# Tuning a minibinder against a zeta toxin family protein

The starting design is a 65-residue minibinder that lays its third strand along a strand of its target, a zeta toxin family protein from Bacillus atrophaeus.

Target: MPKYYTGFKIKSKGYFVTLIIVDVPIEIAKERNKVRYMKTGRMVPESILMKTHQAIPSSYLALKDYVDEYYLYDTRNGKPVLIAEKNQENGEIIHESELLEEFLKKMN

Starting binder: MSFYLDPELFEFAERINEDGPPILILIAKKPLTKEQLERIIEEYREESGDPDGAPIIIIFRKKEQ

The two are predicted to dock like this:
Amino acid sequence: MPKYYTGFKIKSKGYFVTLIIVDVPIEIAKERNKVRYMKTGRMVPESILMKTHQAIPSSYLALKDYVDEYYLYDTRNGKPVLIAEKNQENGEIIHESELLEEFLKKMN
Amino acid sequence: MSFYLDPELFEFAERINEDGPPILILIAKKPLTKEQLERIIEEYREESGDPDGAPIIIIFRKKEQ
């Protein structure tokens, strides 16, 4: 039992915090899930996959103002595309407004 | 979890998947560049079997005095 990793205690005070979120359209996530199953025998049930993708935008909105930096990426084409970021020099920057809108619409 | 961590960059990893999207918690030894972040995203996605396993990554780094 790897107790060293499950019992880790972190004091956020005194830490610089970076949030990274990785997104794809749900249809691509379903395709990747199927491919992964064919390669490894592992799969995420589709109901869990859909619930996860619907919940991610809420987590983004809840966390983004409490972290020092964030980076929101789209990986639909494999290579990460930066949708939006926050850094301490420039604040929040929206690089891909249409992709951000697609991401946020997942919340329903 | 079979996630590989570069020991020059990270000292801890834990995956949390209770009550919400899975979250990967990392503790970094030093500041990370954007190139290093993008590499982590690519490696985590492929190595752990997906960004679907932990689409949210939170990285803590102790502030320097």

Binder residues P55, I57, I59, R61 and K63 form a ladder of backbone hydrogen bonds with target V22, I20, T18, F16 and G14, respectively. Alongside, the binder's helix covers target I20, V22, Y71 and Y73. All structures here are computed, and every verdict on binding comes from a prediction rather than a measurement.

## 1. R61P

Binder R61 pairs with the backbone of target F16 and rests against that residue. With proline there, the modelled interface deteriorates sharply. Both contacts persist, although binder D50 stops packing against target R36. Proline lacks an amide hydrogen and suits strands poorly, which may strain the pairing.

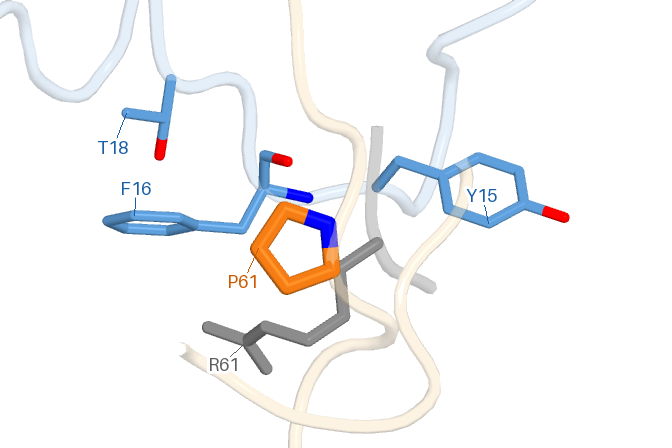
R61P near target Y15, F16 and T18, with the old side chain gray, the new one orange and target residues blue. Only one of the repeated predictions is pictured each time, with dashes for its possible hydrogen bonds; the text follows the consensus of the predictions, so the two can differ.

## 2. P21I/D52N

Binder P21 lies against target A55 and I56, while D52 grazes target A29, L49 and H53. This pair is predicted to bind more tightly and becomes the current lead. The new side chains make only light contact, but binder G20 gains a backbone hydrogen bond to target T52, and binder I56 and I57 settle against target I21 and I20. Better seating seems plausible, though neither change can be credited alone.

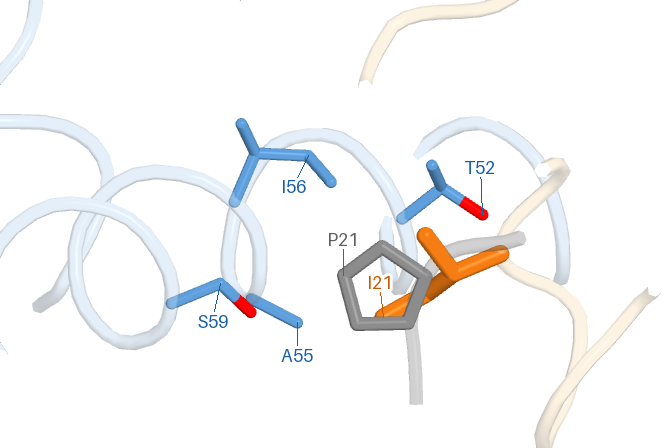
P21I beside target T52, A55, I56 and S59.

## 3. E18A/I21L

Binder E18 leans on target Y4, and I21 skims target T52, A55, I56 and S59. Predicted affinity holds about level, so the lead stays. Alanine and leucine keep the same contacts, suggesting that neither the charge at 18 nor the branching at 21 is critical.

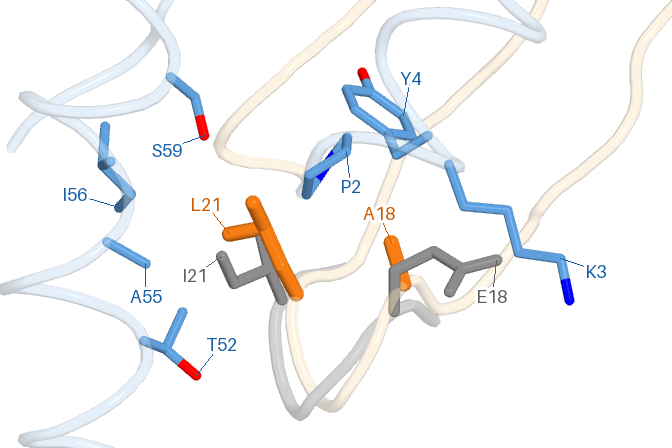
E18A and I21L, with target Y4, T52, A55, I56 and S59.

## 4. R61P

Proline again replaces the arginine paired with target F16, now in the current lead. The variant is much less likely to bind, by the model, and no reliable placement emerges. As in trial 1, disturbed strand geometry is a reasonable suspect.

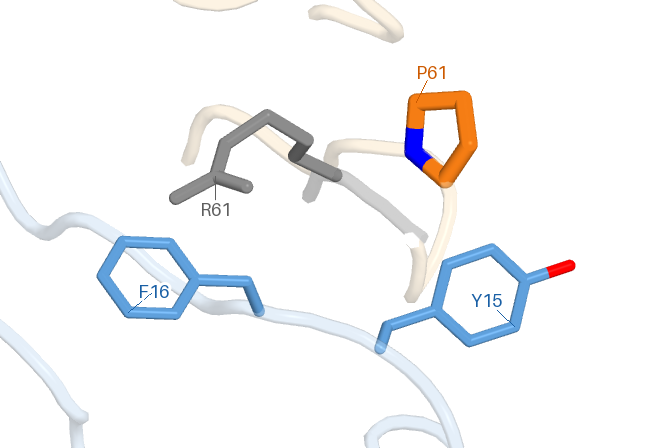
R61P with target Y15 and F16.

## 5. G53V

Binder G53 sits in a loop and has no consistent contact with the target. Predicted affinity decreases with valine. It finds no steady partner either, and binder I56 loses its packing against target I21. The loop may need glycine's flexibility to position the following strand.

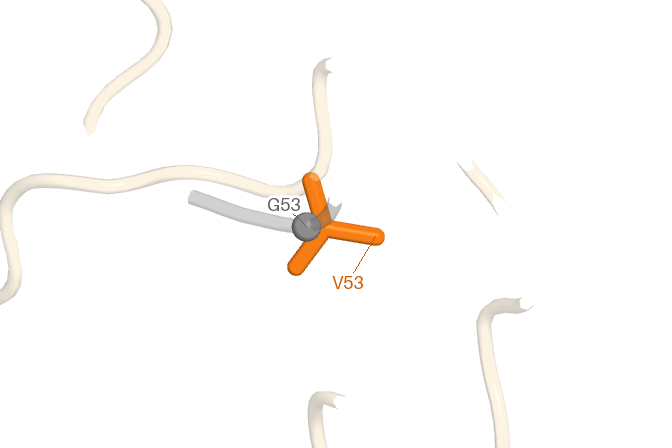
G53V, with no target residue near enough to draw.

## 6. K34R

On the binder's helix, K34 touches target Y71 and forms a salt bridge with target E85. The modelled interface is essentially unchanged, and the change is not kept. Arginine reproduces both contacts, as one might expect from another long, positive side chain.

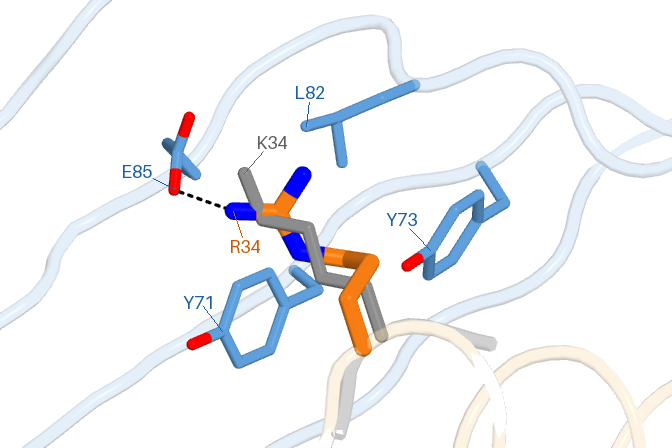
K34R among target Y71, Y73, L82 and E85.

## 7. P51Q/R61E

Binder P51 nestles against target N33, R36 and V44, while R61 pairs with target F16. This design is expected to be a much weaker binder. Q51 only brushes target V44 and L49, whereas E61 keeps the F16 contacts. The helix also loses contacts with target I20, Y71 and E85. A looser loop, the charge reversal or both could be responsible.

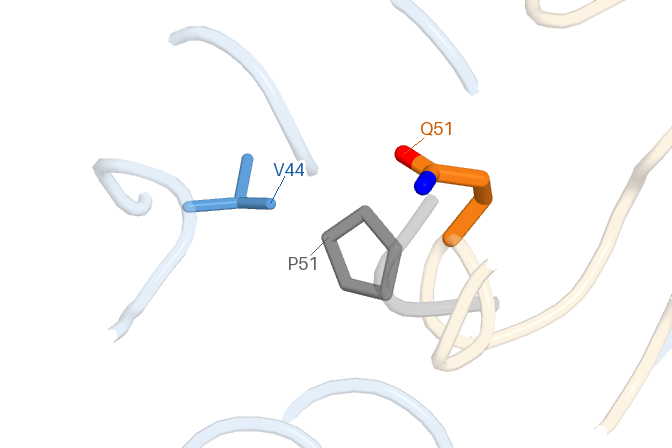
P51Q near target V44, with the old binder overlaid on the new pose.

## 8. R45Q/R61P

Binder R45 hydrogen-bonds to the backbone of target G78, close to the target's positive R32, and R61 lies on target F16. Predicted affinity decreases steeply. Q45 finds a hydrogen bond to target T75, but P61 hardly reaches target Y15 and F16, and binder K63 loses its bond to target G14. Given its effect alone, the proline could explain the loss.

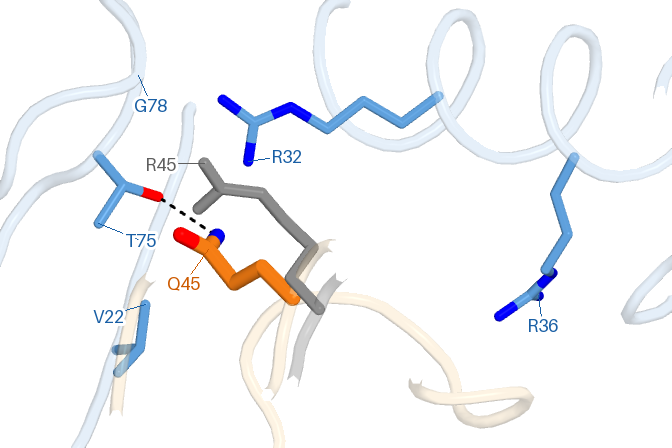
R45Q with target R32, T75 and G78.

## 9. F60G

The ring of binder F60 fills a patch formed by target F8, S12, Y15 and V17. The glycine variant is predicted to bind more weakly. G60 makes only glancing contacts, binder I58 leaves target F8, and the bond from binder K63 to target G14 disappears. New contacts with target T6 apparently cannot replace the buried ring.

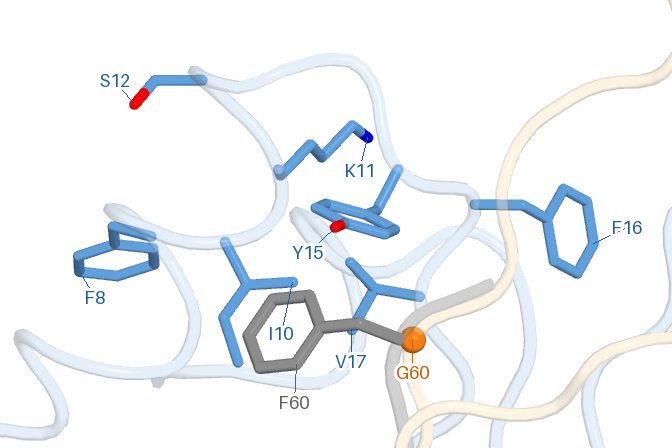
F60G amid target F8, S12, Y15 and V17.

## 10. I59A

Binder I59 sits midway along the ladder, bonded to the backbone of target T18. With alanine, the modelled interface deteriorates greatly. The binder shifts, A59 lands against target Y15, and binder K34 loses target Y71 and E85. Isoleucine favors strands more than alanine does, so it probably helps hold the pairing in place.

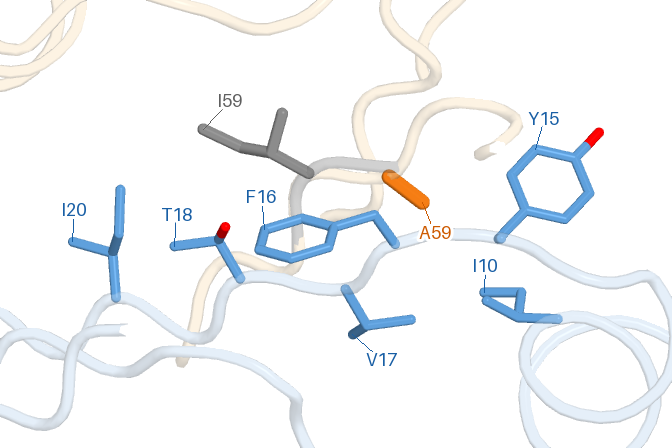
I59A alongside target Y15, T18 and I20.

## 11. F60P/R61P

Binder F60 occupies the patch around target F8 and Y15, and R61 pairs with target F16. By the model, the double proline is far less likely to bind. There is no trustworthy pose from which to read contacts, but consecutive prolines would be expected to break the strand.

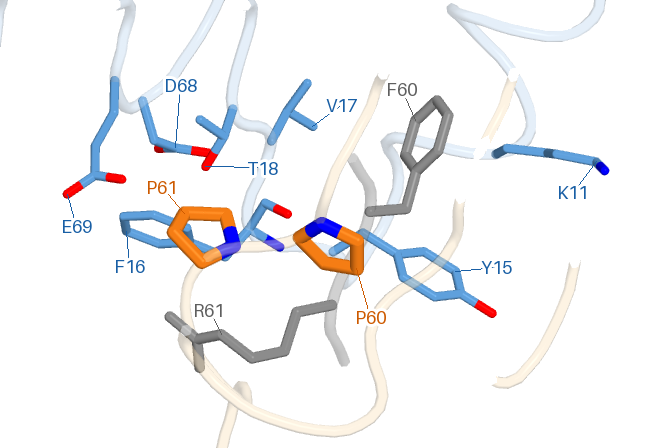
F60P/R61P overlaid on the earlier design's pose, near target Y15, F16, V17 and T18.

## 12. R61V

Binder R61 both packs against target F16 and bonds to its backbone. The valine version is expected to be a weaker binder. The hydrogen bond survives, but the packing goes, as does binder E38's contact with target P80. Since valine suits strands, side-chain reach seems to matter here as well as backbone shape.

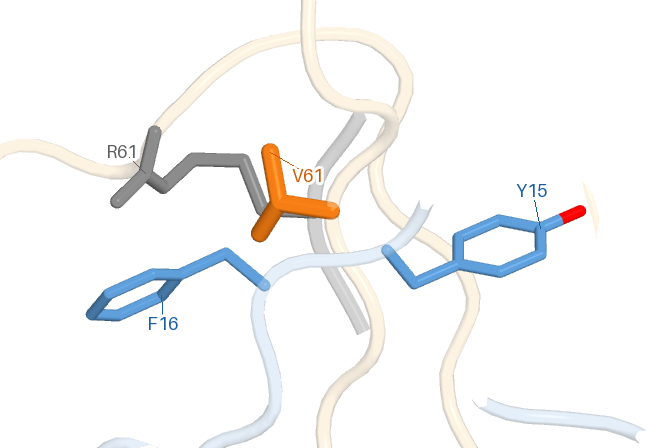
R61V next to target Y15 and F16.

## 13. E18I/D50E

Binder E18 contacts target Y4, and D50 makes a backbone hydrogen bond to target R36. Predicted affinity scarcely moves, leaving the lead in place. I18 still meets Y4, while E50 only grazes R36. Both positions look tolerant, unless their effects cancel.

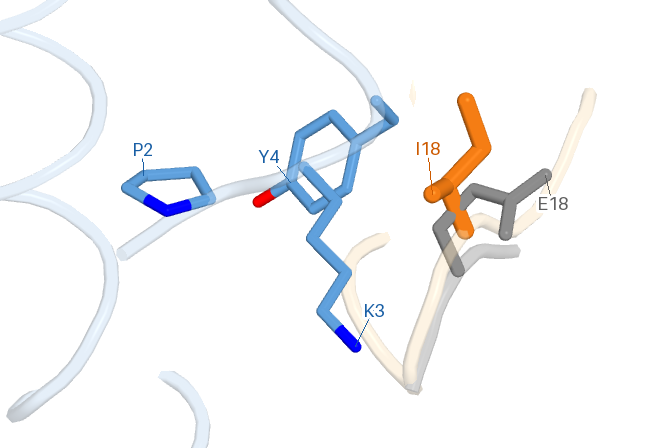
E18I beside target P2, K3 and Y4.

## 14. E38D

From the binder's helix, E38 reaches target Y73 and P80. The modelled interface deteriorates with aspartate. D38 scarcely meets Y73, and binder K34 and L37 lose contacts with target Y71, E85 and I20. The charge is the same, so the missing methylene probably unsettles the helix.

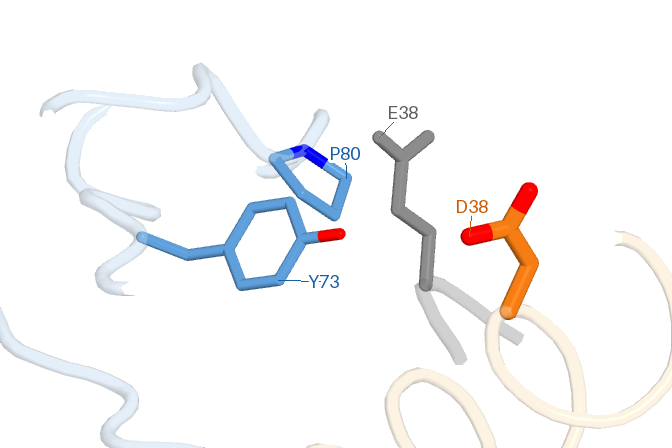
E38D facing target Y73 and P80.

## 15. R45Q/D50E

Binder R45 bonds to target G78 near target R32, and D50 bonds to target R36. The variant is predicted to bind about as tightly as the lead and is not adopted. Q45 hydrogen-bonds to target T75, and E50 brushes R36. Lost bonds may be offset by the new one and by reduced repulsion from R32.

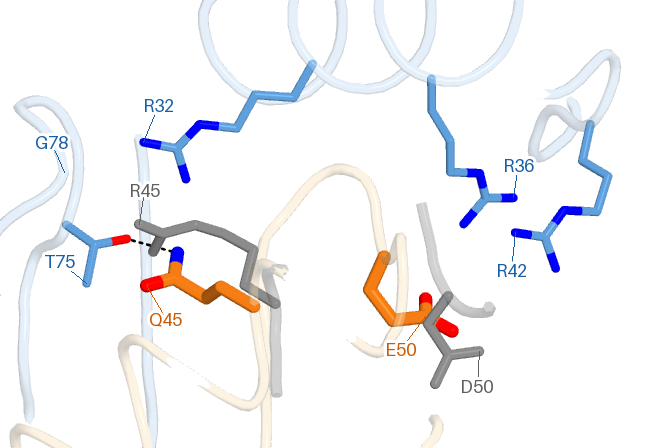
R45Q/D50E with target R32, R36, T75 and G78.

## 16. I59Y/K63L

Binder I59 pairs with target T18, while K63 pairs with target G14 and lies against target Y15 and F16. A large decrease in predicted affinity follows. The binder shifts, putting Y59 in the patch F60 had occupied, leaving L63 without a steady partner and breaking the backbone bond to target V22. Tyrosine may pull the strand out of register, but neither change is tested alone.

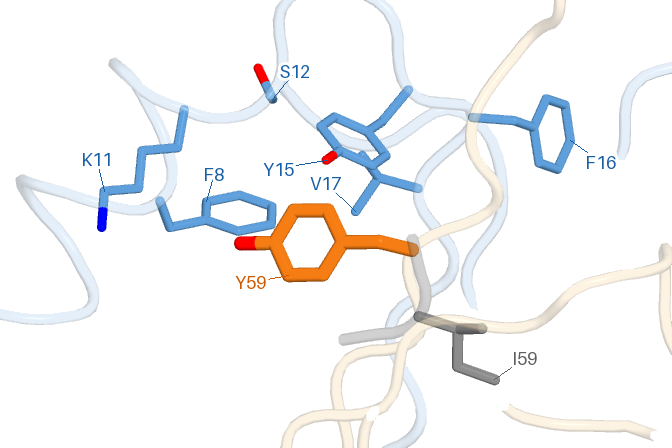
I59Y near target F8, S12, Y15 and V17, with the old binder overlaid on the new pose.

## 17. F60P

Proline now replaces only binder F60, the ring against target F8, S12, Y15 and V17. The design is predicted to bind far more weakly. P60 touches target I10 and Y15, and contacts as distant as target T52 and Y71 are lost. Like glycine, proline removes the ring, and it probably distorts the strand too.

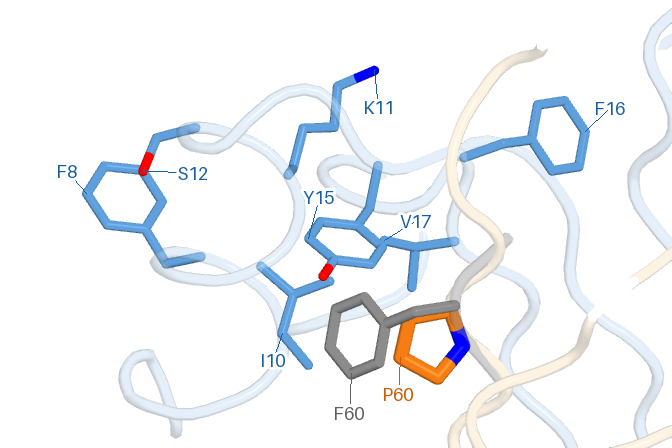
F60P among target F8, I10, S12, Y15 and V17.

## 18. P55I

Binder P55 begins the ladder, bonding to target V22 and touching target I56. The modelled interface improves, making this the current lead. I55 keeps the backbone bond and packs against V22, while binder I21 settles on target T52. Helix contacts with target P80 and binder G20's bond to T52 are lost. A hydrophobic, strand-favoring residue plausibly secures this end of the pairing.

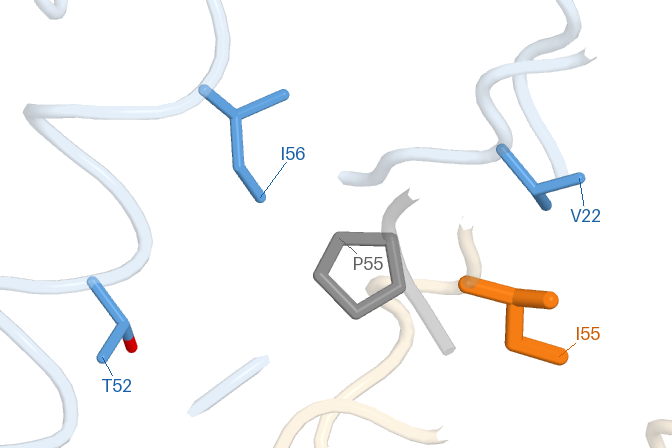
P55I with target V22, T52 and I56.

## 19. A54E

Binder A54, in the loop just before the strand, rests on target H53. With glutamate, the design is much less likely to bind, by the model. E54 touches target V24, hydrogen-bonds to H53 and forms a salt bridge with target K106, but sits near the target's negative D23. Binder I21 also loses target T52 and I56, and binder D50 loses its salt bridge to target R32. Repulsion and crowding probably outweigh the gains.

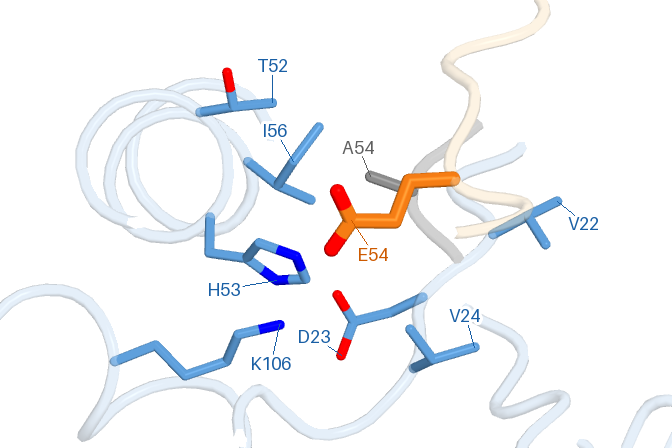
A54E among target D23, V24, H53 and K106.

## The resulting design

The best design is the one from trial 18. It carries P21I/D52N/P55I, has a confidently modelled interface and is predicted to bind far more tightly than the start.

Final binder: MSFYLDPELFEFAERINEDGIPILILIAKKPLTKEQLERIIEEYREESGDPNGAIIIIIFRKKEQ

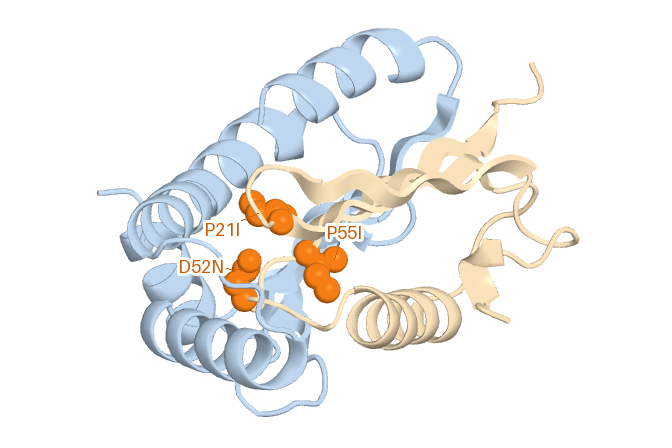
The final complex, with the target pale blue, the binder pale orange and side chains that differ from the start as orange spheres.

## What this target wants

The predictions favor an unbroken binder strand paired with the target from V22 to G14. That means isoleucine at binder positions 55 and 59, an aromatic ring at 60 for the patch around target F8 and Y15, and arginine at 61 reaching across target F16.

On the binder's helix, they favor a positive residue at 34 facing target E85 and glutamate's length at 38 against target Y73, with L37 and I41 covering target I20. Binder I21 and N52, introduced together, end up against the target helix bearing T52 and H53. Positions 18, 45 and 50 appear more forgiving.

By the same predictions, avoid proline at 60 or 61, shorter side chains at 38 or 59 through 61, valine in place of G53, and a negative charge at 54 beside target D23.